Student: The target is a bacterial Archease domain-containing protein: MRSPKRSGFRSIAHTADVGFKLYGETLADIFVQGAHALYGMMVDRRRLRALESRMVAVDAPDREALLIAWLNHLLYLFDTTGFLGKQIDILDLSDVNLGARMQGEKLDPERHDLKTGVKAATYHKLAVRQTQAGWEATVIFDL

The starting minibinder is: MTKEELEELEAKAFEKFHKIQDFYIAEMKKAKKAGNKKLQKKVMREFIKKQEKHQAIIEQLEAEIAAA

A model of the two together, with the target as the first chain:
């Protein structure tokens, strides 16, 4: 139910950073939702097709570092190959290792428009924690 | 070149590519605001050519880093 009263401010976008709060029942859901948030910034995800498959593996010292390593690896793949993930299946996951099958496609000038350039996932205000309802995380991207 | 020097060149290549990306995102926004679909596709094709050049540079640098 919407609040009937509003007085307030509009935010002014004046920084290069964009942040997300991620939610899921499992830790794997956090990594999937992080990828969806990332790709959704760059293109309209409704225009993505699952045309080719890739295997991805990353490791890191802890789960926060692992999330950053994952997201920055996805950026590396996009920057260097144009690959955009549509479907992400987490096949192996611990606090320090992730293996995933990604299905997606290369950037297609006929179907995709770039929306936002993303330079990196950052450690700024980074958090990954278990909750009563599952898992949540905060991540901020440098644009 | 040392591994460290090659890694610095790679970082600079990504910095340059991200500036190129910023330019084409701005051009895409202009083309969309104007409703010019032909220009939108042209902008995307030009960006992809730049991305392919970036890919070639990074592939070479990664090969040299692995050998260093």
């Amino acid at each position: 139910m919407r609040s009937p009263k509003r007085s307030g401010f509009r935010s002014i976008a004046h920084t290069a950073d964009v942040g997300f709060k991620l939610y899921g029942e499992t830790l794997a859901d956090i990594f999937v939702q992080g990828a969806h948030a990332l790709y959704g910034m760059m293109v309209d995800r409704r225009r993505l097709r699952a045309l080719e498959s890739r295997m991805v593996a990353v490791d890191a010292p802890d789960r926060e570092a692992l999330l950053i390593a994952w997201l920055n690896h996805l950026l590396y793949l996009f920057d260097t190959t144009g690959f955009l993930g549509k479907q992400i299946d987490i096949l192996d996951l611990s606090d320090v290792n992730l293996g995933a099958r990604m299905q997606g496609e290369k950037l297609d000038p006929e179907r995709h428009d770039l929306k936002t350039g993303v330079k990196a996932a950052t450690y700024h205000k980074l958090a990954v924690r278990q909750t009563q309802a599952g898992w949540e995380a905060t991540v901020i991207f440098d644009l | 070149m040392t591994k460290e020097e090659l890694e610095e060149l790679e970082a600079k290549a990504f910095e340059k590519f991200h500036k190129i990306q910023d330019f084409y995102i701005a051009e895409m926004k202009k083309a969309k605001k104007a409703g010019n679909k032909k220009l939108q596709k042209k902008v995307m094709r030009e960006f992809i050519k730049k991305q392919e050049k970036h890919q070639a540079i990074i592939e070479q640098l990664e090969a040299e880093i692995a050998a260093a």

Every structure and binding effect here is a computational prediction, with no experimental measurement behind it.

The first variant is F17H. In the binder's first helix, F17 rests against the target's D79. What does histidine do there?

Tutor: Predicted binding is much weaker than for the starting design, our reference. H17 only grazes D79, and binder residues Q21 and M44 lose contact with the target's G117 and L114, respectively. The smaller, more polar ring probably fills this space less well.

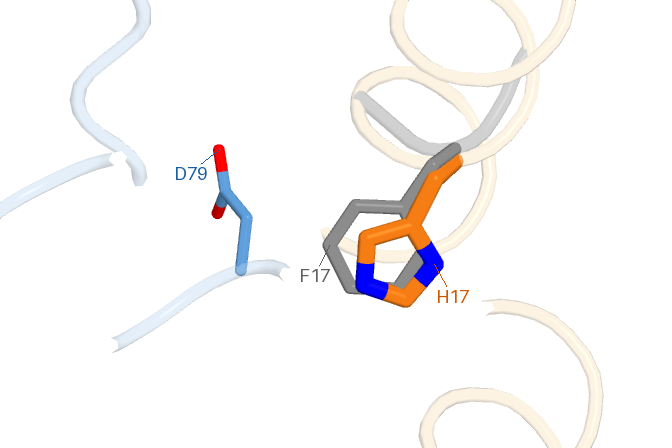
F17H beside the target's D79, with the old side chain gray, the new one orange and target residues blue. The close-ups each come from a single predicted structure, whose polar contacts are dashed; only those that persist from model to model count as bonds in the text.

Student: Next is D22E, in the same helix. D22 just brushes the target's K119.

Tutor: Predicted affinity is essentially unchanged, so the reference stays. Glutamate keeps the charge and, despite its longer reach, also just brushes K119.

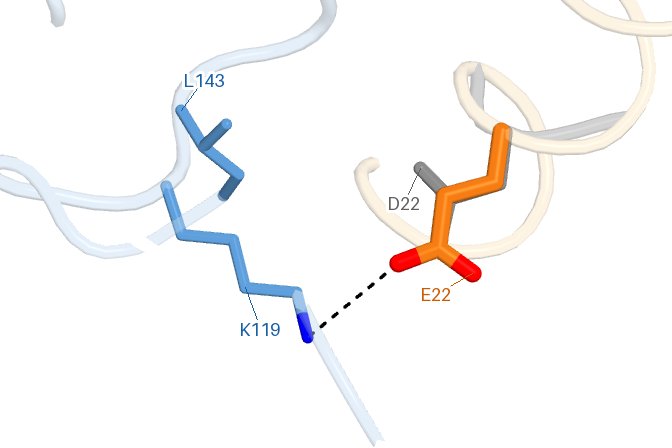
D22E with the target's K119 and L143.

Student: What about F17A, which trims the ring lying on the target's D79 to a methyl group?

Tutor: Computed binding goes down sharply. A17 makes no lasting contact, and the binder shifts. Its Q21 now hydrogen-bonds to D79, and both Q21 and Y24 meet the target's L114, but other contacts go, including the salt bridge from binder K41 to target E110. Together with F17H, this suggests that a large nonpolar ring helps seat the binder.

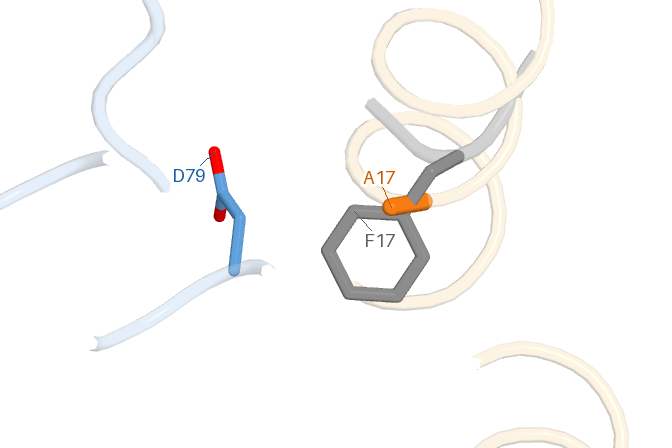
F17A next to the target's D79.

Student: In the second helix, Q40 makes only glancing contact with the target's D113. How does Q40Y fare?

Tutor: It is predicted to bind better and becomes the reference. Y40 lies against D113 and hydrogen-bonds both to it and to the backbone of the target's L114. Binder K41 also gains contact with target P109, while binder M28 and M44 let go of D113 and L114, respectively. Tyrosine probably suits this loop by offering a broad ring tipped with a hydrogen-bonding group.

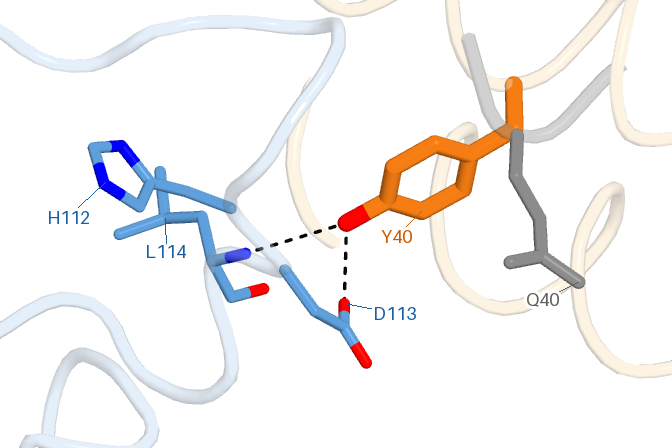
Q40Y with the target's H112, D113 and L114.

Student: Now K29N with Q51N. K29, in the first helix, skims the target's K115, and Q51, in the second, hydrogen-bonds to the backbone of the target's F78.

Tutor: Predicted affinity is far lower, and the variant cannot be placed reliably on the target. Asparagine may be too short to reach F78, and it is less favorable in helices than either residue it replaces. Neither change can be blamed alone.

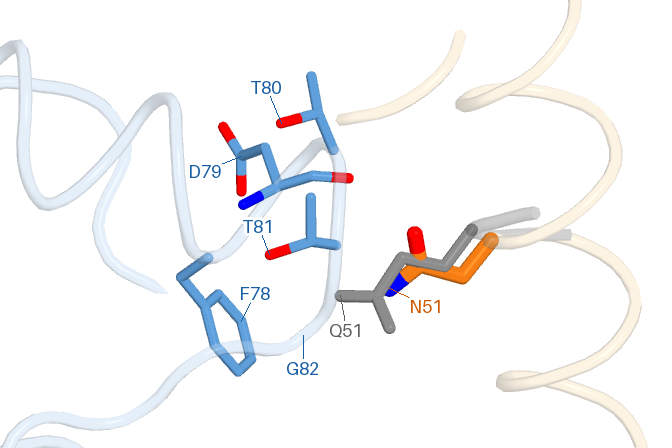
Q51N near the target's F78, D79, T80, T81 and G82.

Student: What happens with I25T and M44Y? I25 sits against the target's L114 and T116, and M44 against its L107 and P109.

Tutor: This pair is predicted to bind much worse, with no trustworthy arrangement of the complex. Threonine removes nonpolar surface, while a rigid tyrosine may crowd a space that flexible methionine fits. Either could be responsible.

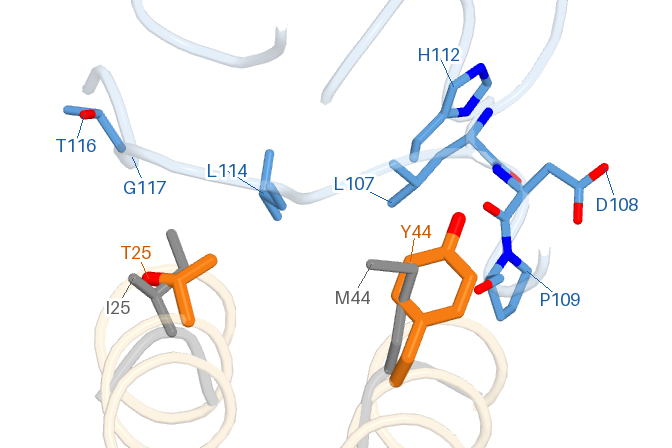
M44Y and I25T laid onto the reference's pose, with the target's L107, P109, L114, T116 and nearby residues.

Student: Then come F14Y and K29E, both in the first helix. F14 lies across the target's Y76, D79 and T80, and K29 is at the edge of its K115.

Tutor: Computed binding drops a long way. Y14 keeps only faint contact with that patch, E29 finds no steady partner, and binder I58 comes away from Y76 and T80. The added hydroxyl may disturb the fit against the target's helix, though the charge reversal could contribute too.

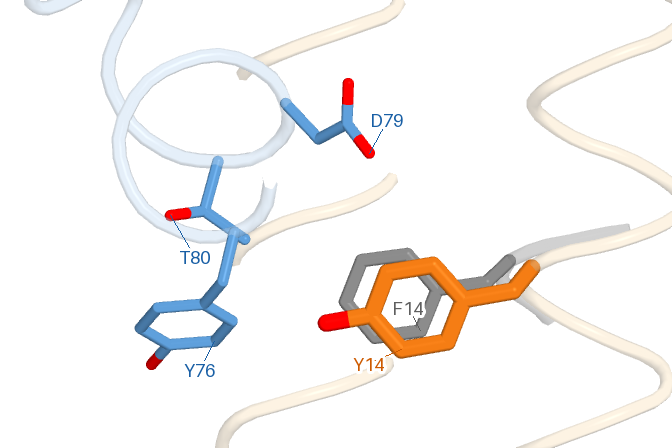
F14Y with the target's Y76, D79 and T80.

Student: And Q51V alone? Q51 supplies that hydrogen bond to the backbone of the target's F78.

Tutor: Predicted binding is weaker. V51 touches the target's T81, but its side chain cannot hydrogen-bond. The position seems to favor a residue long and polar enough to reach the backbone.

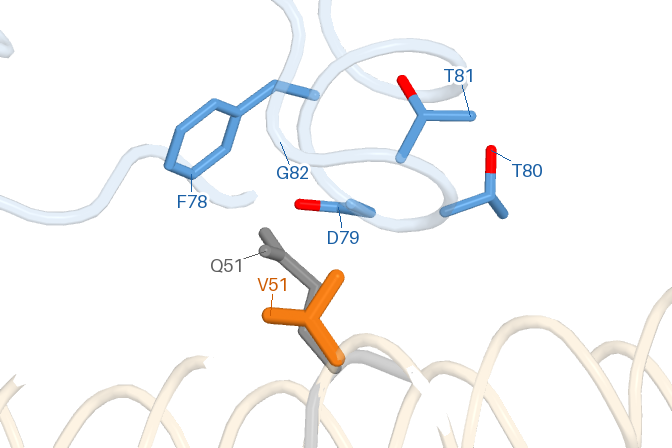
Q51V beside the target's F78, D79, T80, T81 and G82.

Student: Consider Q21E with Y40N. Q21 rests on the target's G117, and Y40 engages its D113 and the L114 backbone.

Tutor: The variant is predicted to bind far worse, and its position on the target is uncertain. Asparagine lacks tyrosine's reach and ring, and glutamate would bring negative charge near the target's D79. Both are plausible costs, and this variant cannot separate them.

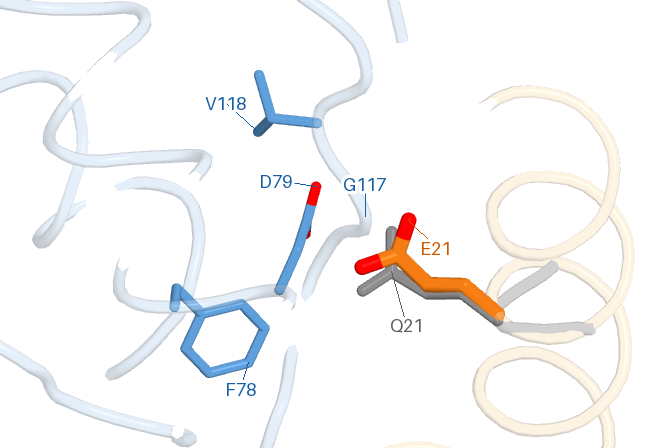
Q21E laid onto the reference's pose, with the target's F78, D79, G117 and V118.

Student: What about D22E with Q51R? In the current reference, D22 forms a salt bridge with the target's K119, and Q51 still bonds to the F78 backbone.

Tutor: Computed binding goes up, and both changes are carried into the new reference. R51 hydrogen-bonds to the backbones of the target's F78 and D79 and lies along the stretch from F78 to G82. E22 has no steady contact, binder Q21 eases off G117, and binder F47 and I48 leave the target's L107. Arginine's long chain and hydrogen-bond donors suit the free carbonyls at a helix end. It is the likelier source of the gain, since D22E was neutral earlier, but no variant tests Q51R alone.

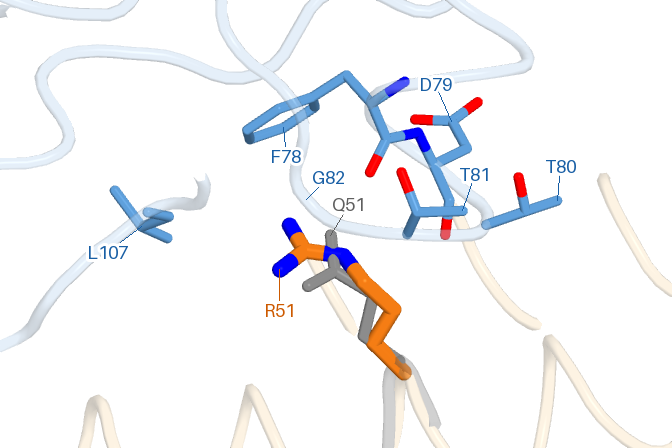
Q51R with the target's F78 through G82 and L107.

Student: Y40Q restores the original glutamine. Y40 currently leans on the target's D113 and bonds to the L114 backbone.

Tutor: Predicted affinity is much lower. Q40 hardly reaches D113, binder M28 loses L114, and R51 loses its hold on the target's F78. Contacts with the target's G117 and L107 return, apparently without compensating. This single change supports tyrosine's value and suggests that it steadies distant parts of the interface.

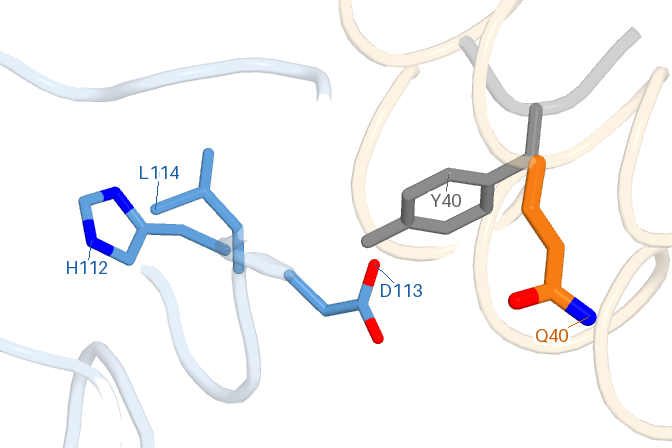
Y40Q with the target's H112, D113 and L114.

Student: Next are H18E and K41R. H18 hydrogen-bonds to the target's D79 and touches K119. K41 rests on the target's P109 and E110, forming a salt bridge with the latter.

Tutor: Predicted binding is far weaker, and no dependable placement emerges. K41R keeps the charge, whereas H18E puts an acid where it would face D79. That repulsion is my main suspect, although the bulkier arginine is not cleared.

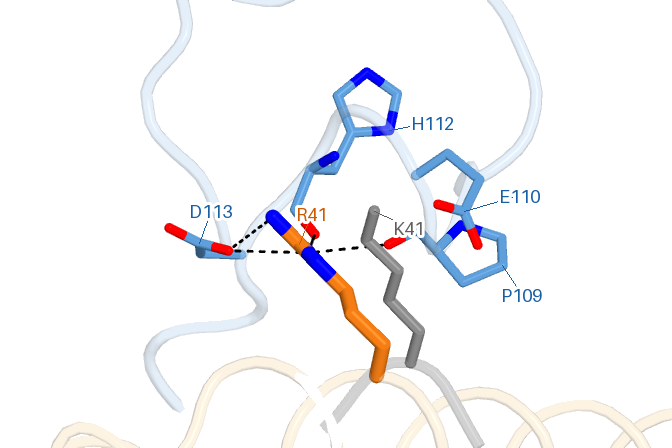
K41R near the target's P109, E110, H112 and D113.

Student: K32, in the first helix, forms a salt bridge with the target's D113. What does K32H do?

Tutor: Computed binding falls steeply. H32 makes no persistent contact with the target. Histidine is shorter and mostly uncharged at neutral pH, so it probably cannot replace lysine's attraction to D113.

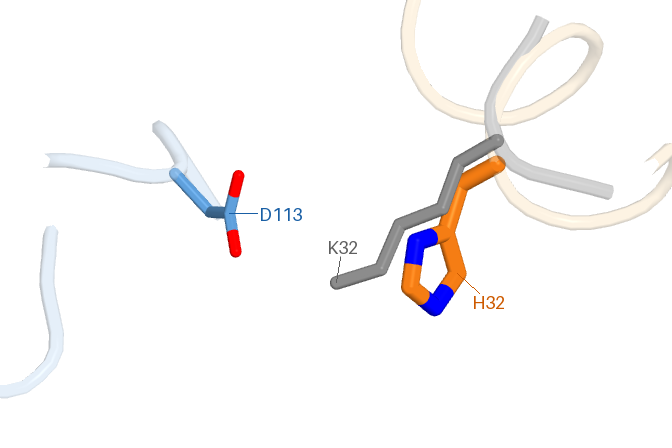
K32H with the target's D113.

Student: How about Q21E with R51Q? Q21 now lightly touches the target's F78, D79, G117 and V118, and R51 spans F78 to G82 with its backbone hydrogen bonds.

Tutor: They are predicted to bind much worse, without a reliable docked structure. Both variants containing Q21E behave this way, which fits repulsion from D79. Each also replaces a well-connected residue, however, so the case remains open.

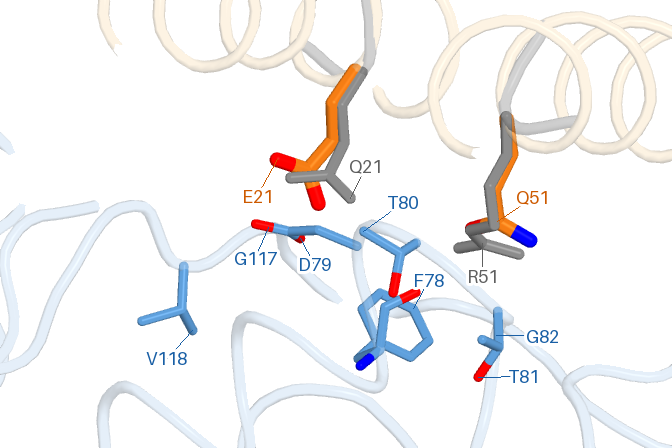
R51Q and Q21E laid onto the reference's pose, with the target's F78 through G82, G117 and V118.

Student: Take F14M with R51K. F14 covers the target's Y76, D79 and T80, and R51 bonds to the F78 and D79 backbones.

Tutor: Predicted affinity is a great deal lower. M14 retains only D79. K51 keeps the backbone hydrogen bonds but lies against just D79 and G82, while binder F47 regains the target's L107. Both changes give up a broad, flat group, so lost packing is a likely cause, with the share of each unknown.

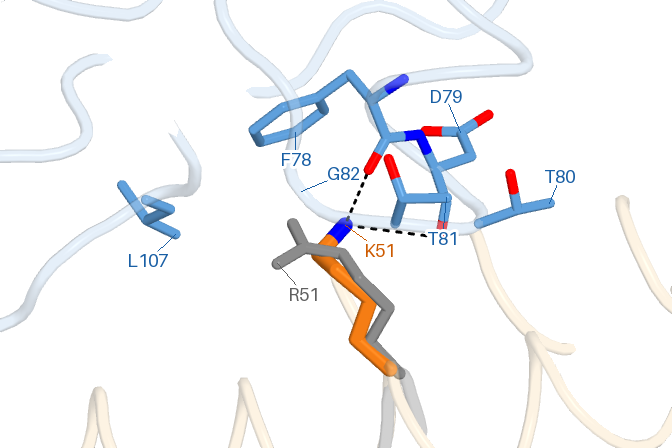
R51K with the target's F78 through G82 and L107.

Student: And F17L with R51Q? F17 sits on the target's D79, and R51 runs along the neighboring helix end.

Tutor: Computed binding goes down heavily. L17 still touches D79, but Q51 keeps only the hydrogen bond to F78, and binder I58 loses the target's Y76. Binder Q21 gains a hydrogen bond to D79, and binder F47 and I48 return to L107. Losing arginine's coverage may explain the drop, and leucine may also be a poor substitute for the ring.

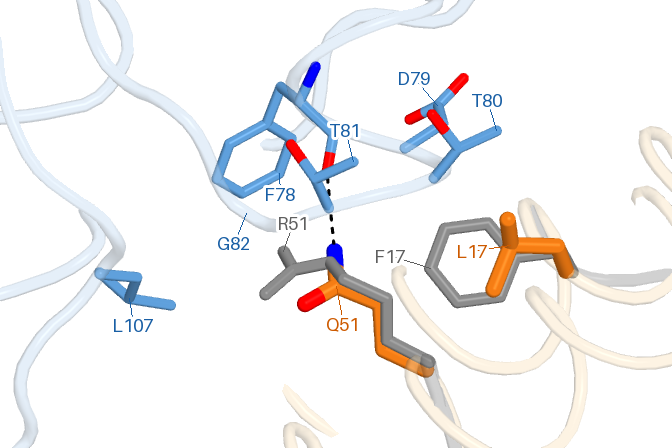
R51Q from the variant with F17L, beside the target's F78 through G82 and L107.

Student: Which design comes out best overall?

Tutor: The reference carrying D22E, Q40Y and Q51R. It is predicted to bind far better than the starting design, and its modelled interface is confident. Its sequence is: MTKEELEELEAKAFEKFHKIQEFYIAEMKKAKKAGNKKLYKKVMREFIKKREKHQAIIEQLEAEIAAA

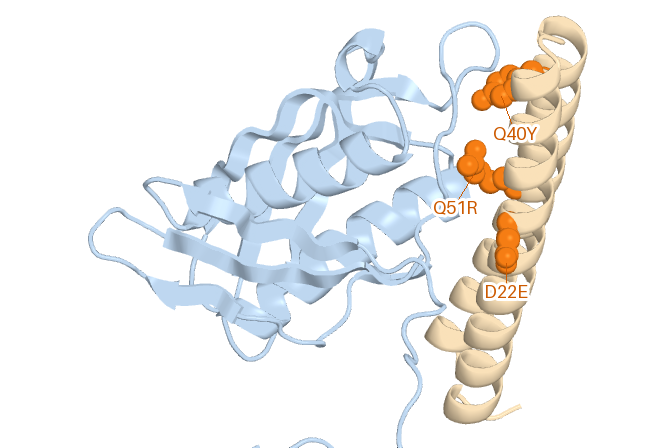
The whole final complex, with the target pale blue, the binder pale orange and side chains that differ from the start as orange spheres.

Student: So what does this target want from a binder?

Tutor: The predictions favor gripping two neighboring regions. At the target's helix end, from Y76 to G82, they favor phenylalanine at binder positions 14 and 17, a hydrogen-bonding residue such as H18 facing D79, and a long donor such as R51 reaching the backbone. Binder Q55 and I58 add contact around T80.

Along the target's loop from L107 to T116, they favor tyrosine at binder position 40 and positive residues, K32 and K41, opposite D113 and E110. Binder I25, M28, M44, F47 and I48 supply nonpolar packing there. Position 22 accepts either acid.

The clearest things to avoid are shrinking binder F17, giving up Y40, removing the K32 salt bridge and putting a short nonpolar residue at 51. Acids at binder positions 18 and 21 and replacements for F14, I25 or M44 also look unfavorable, though that evidence comes only from paired changes.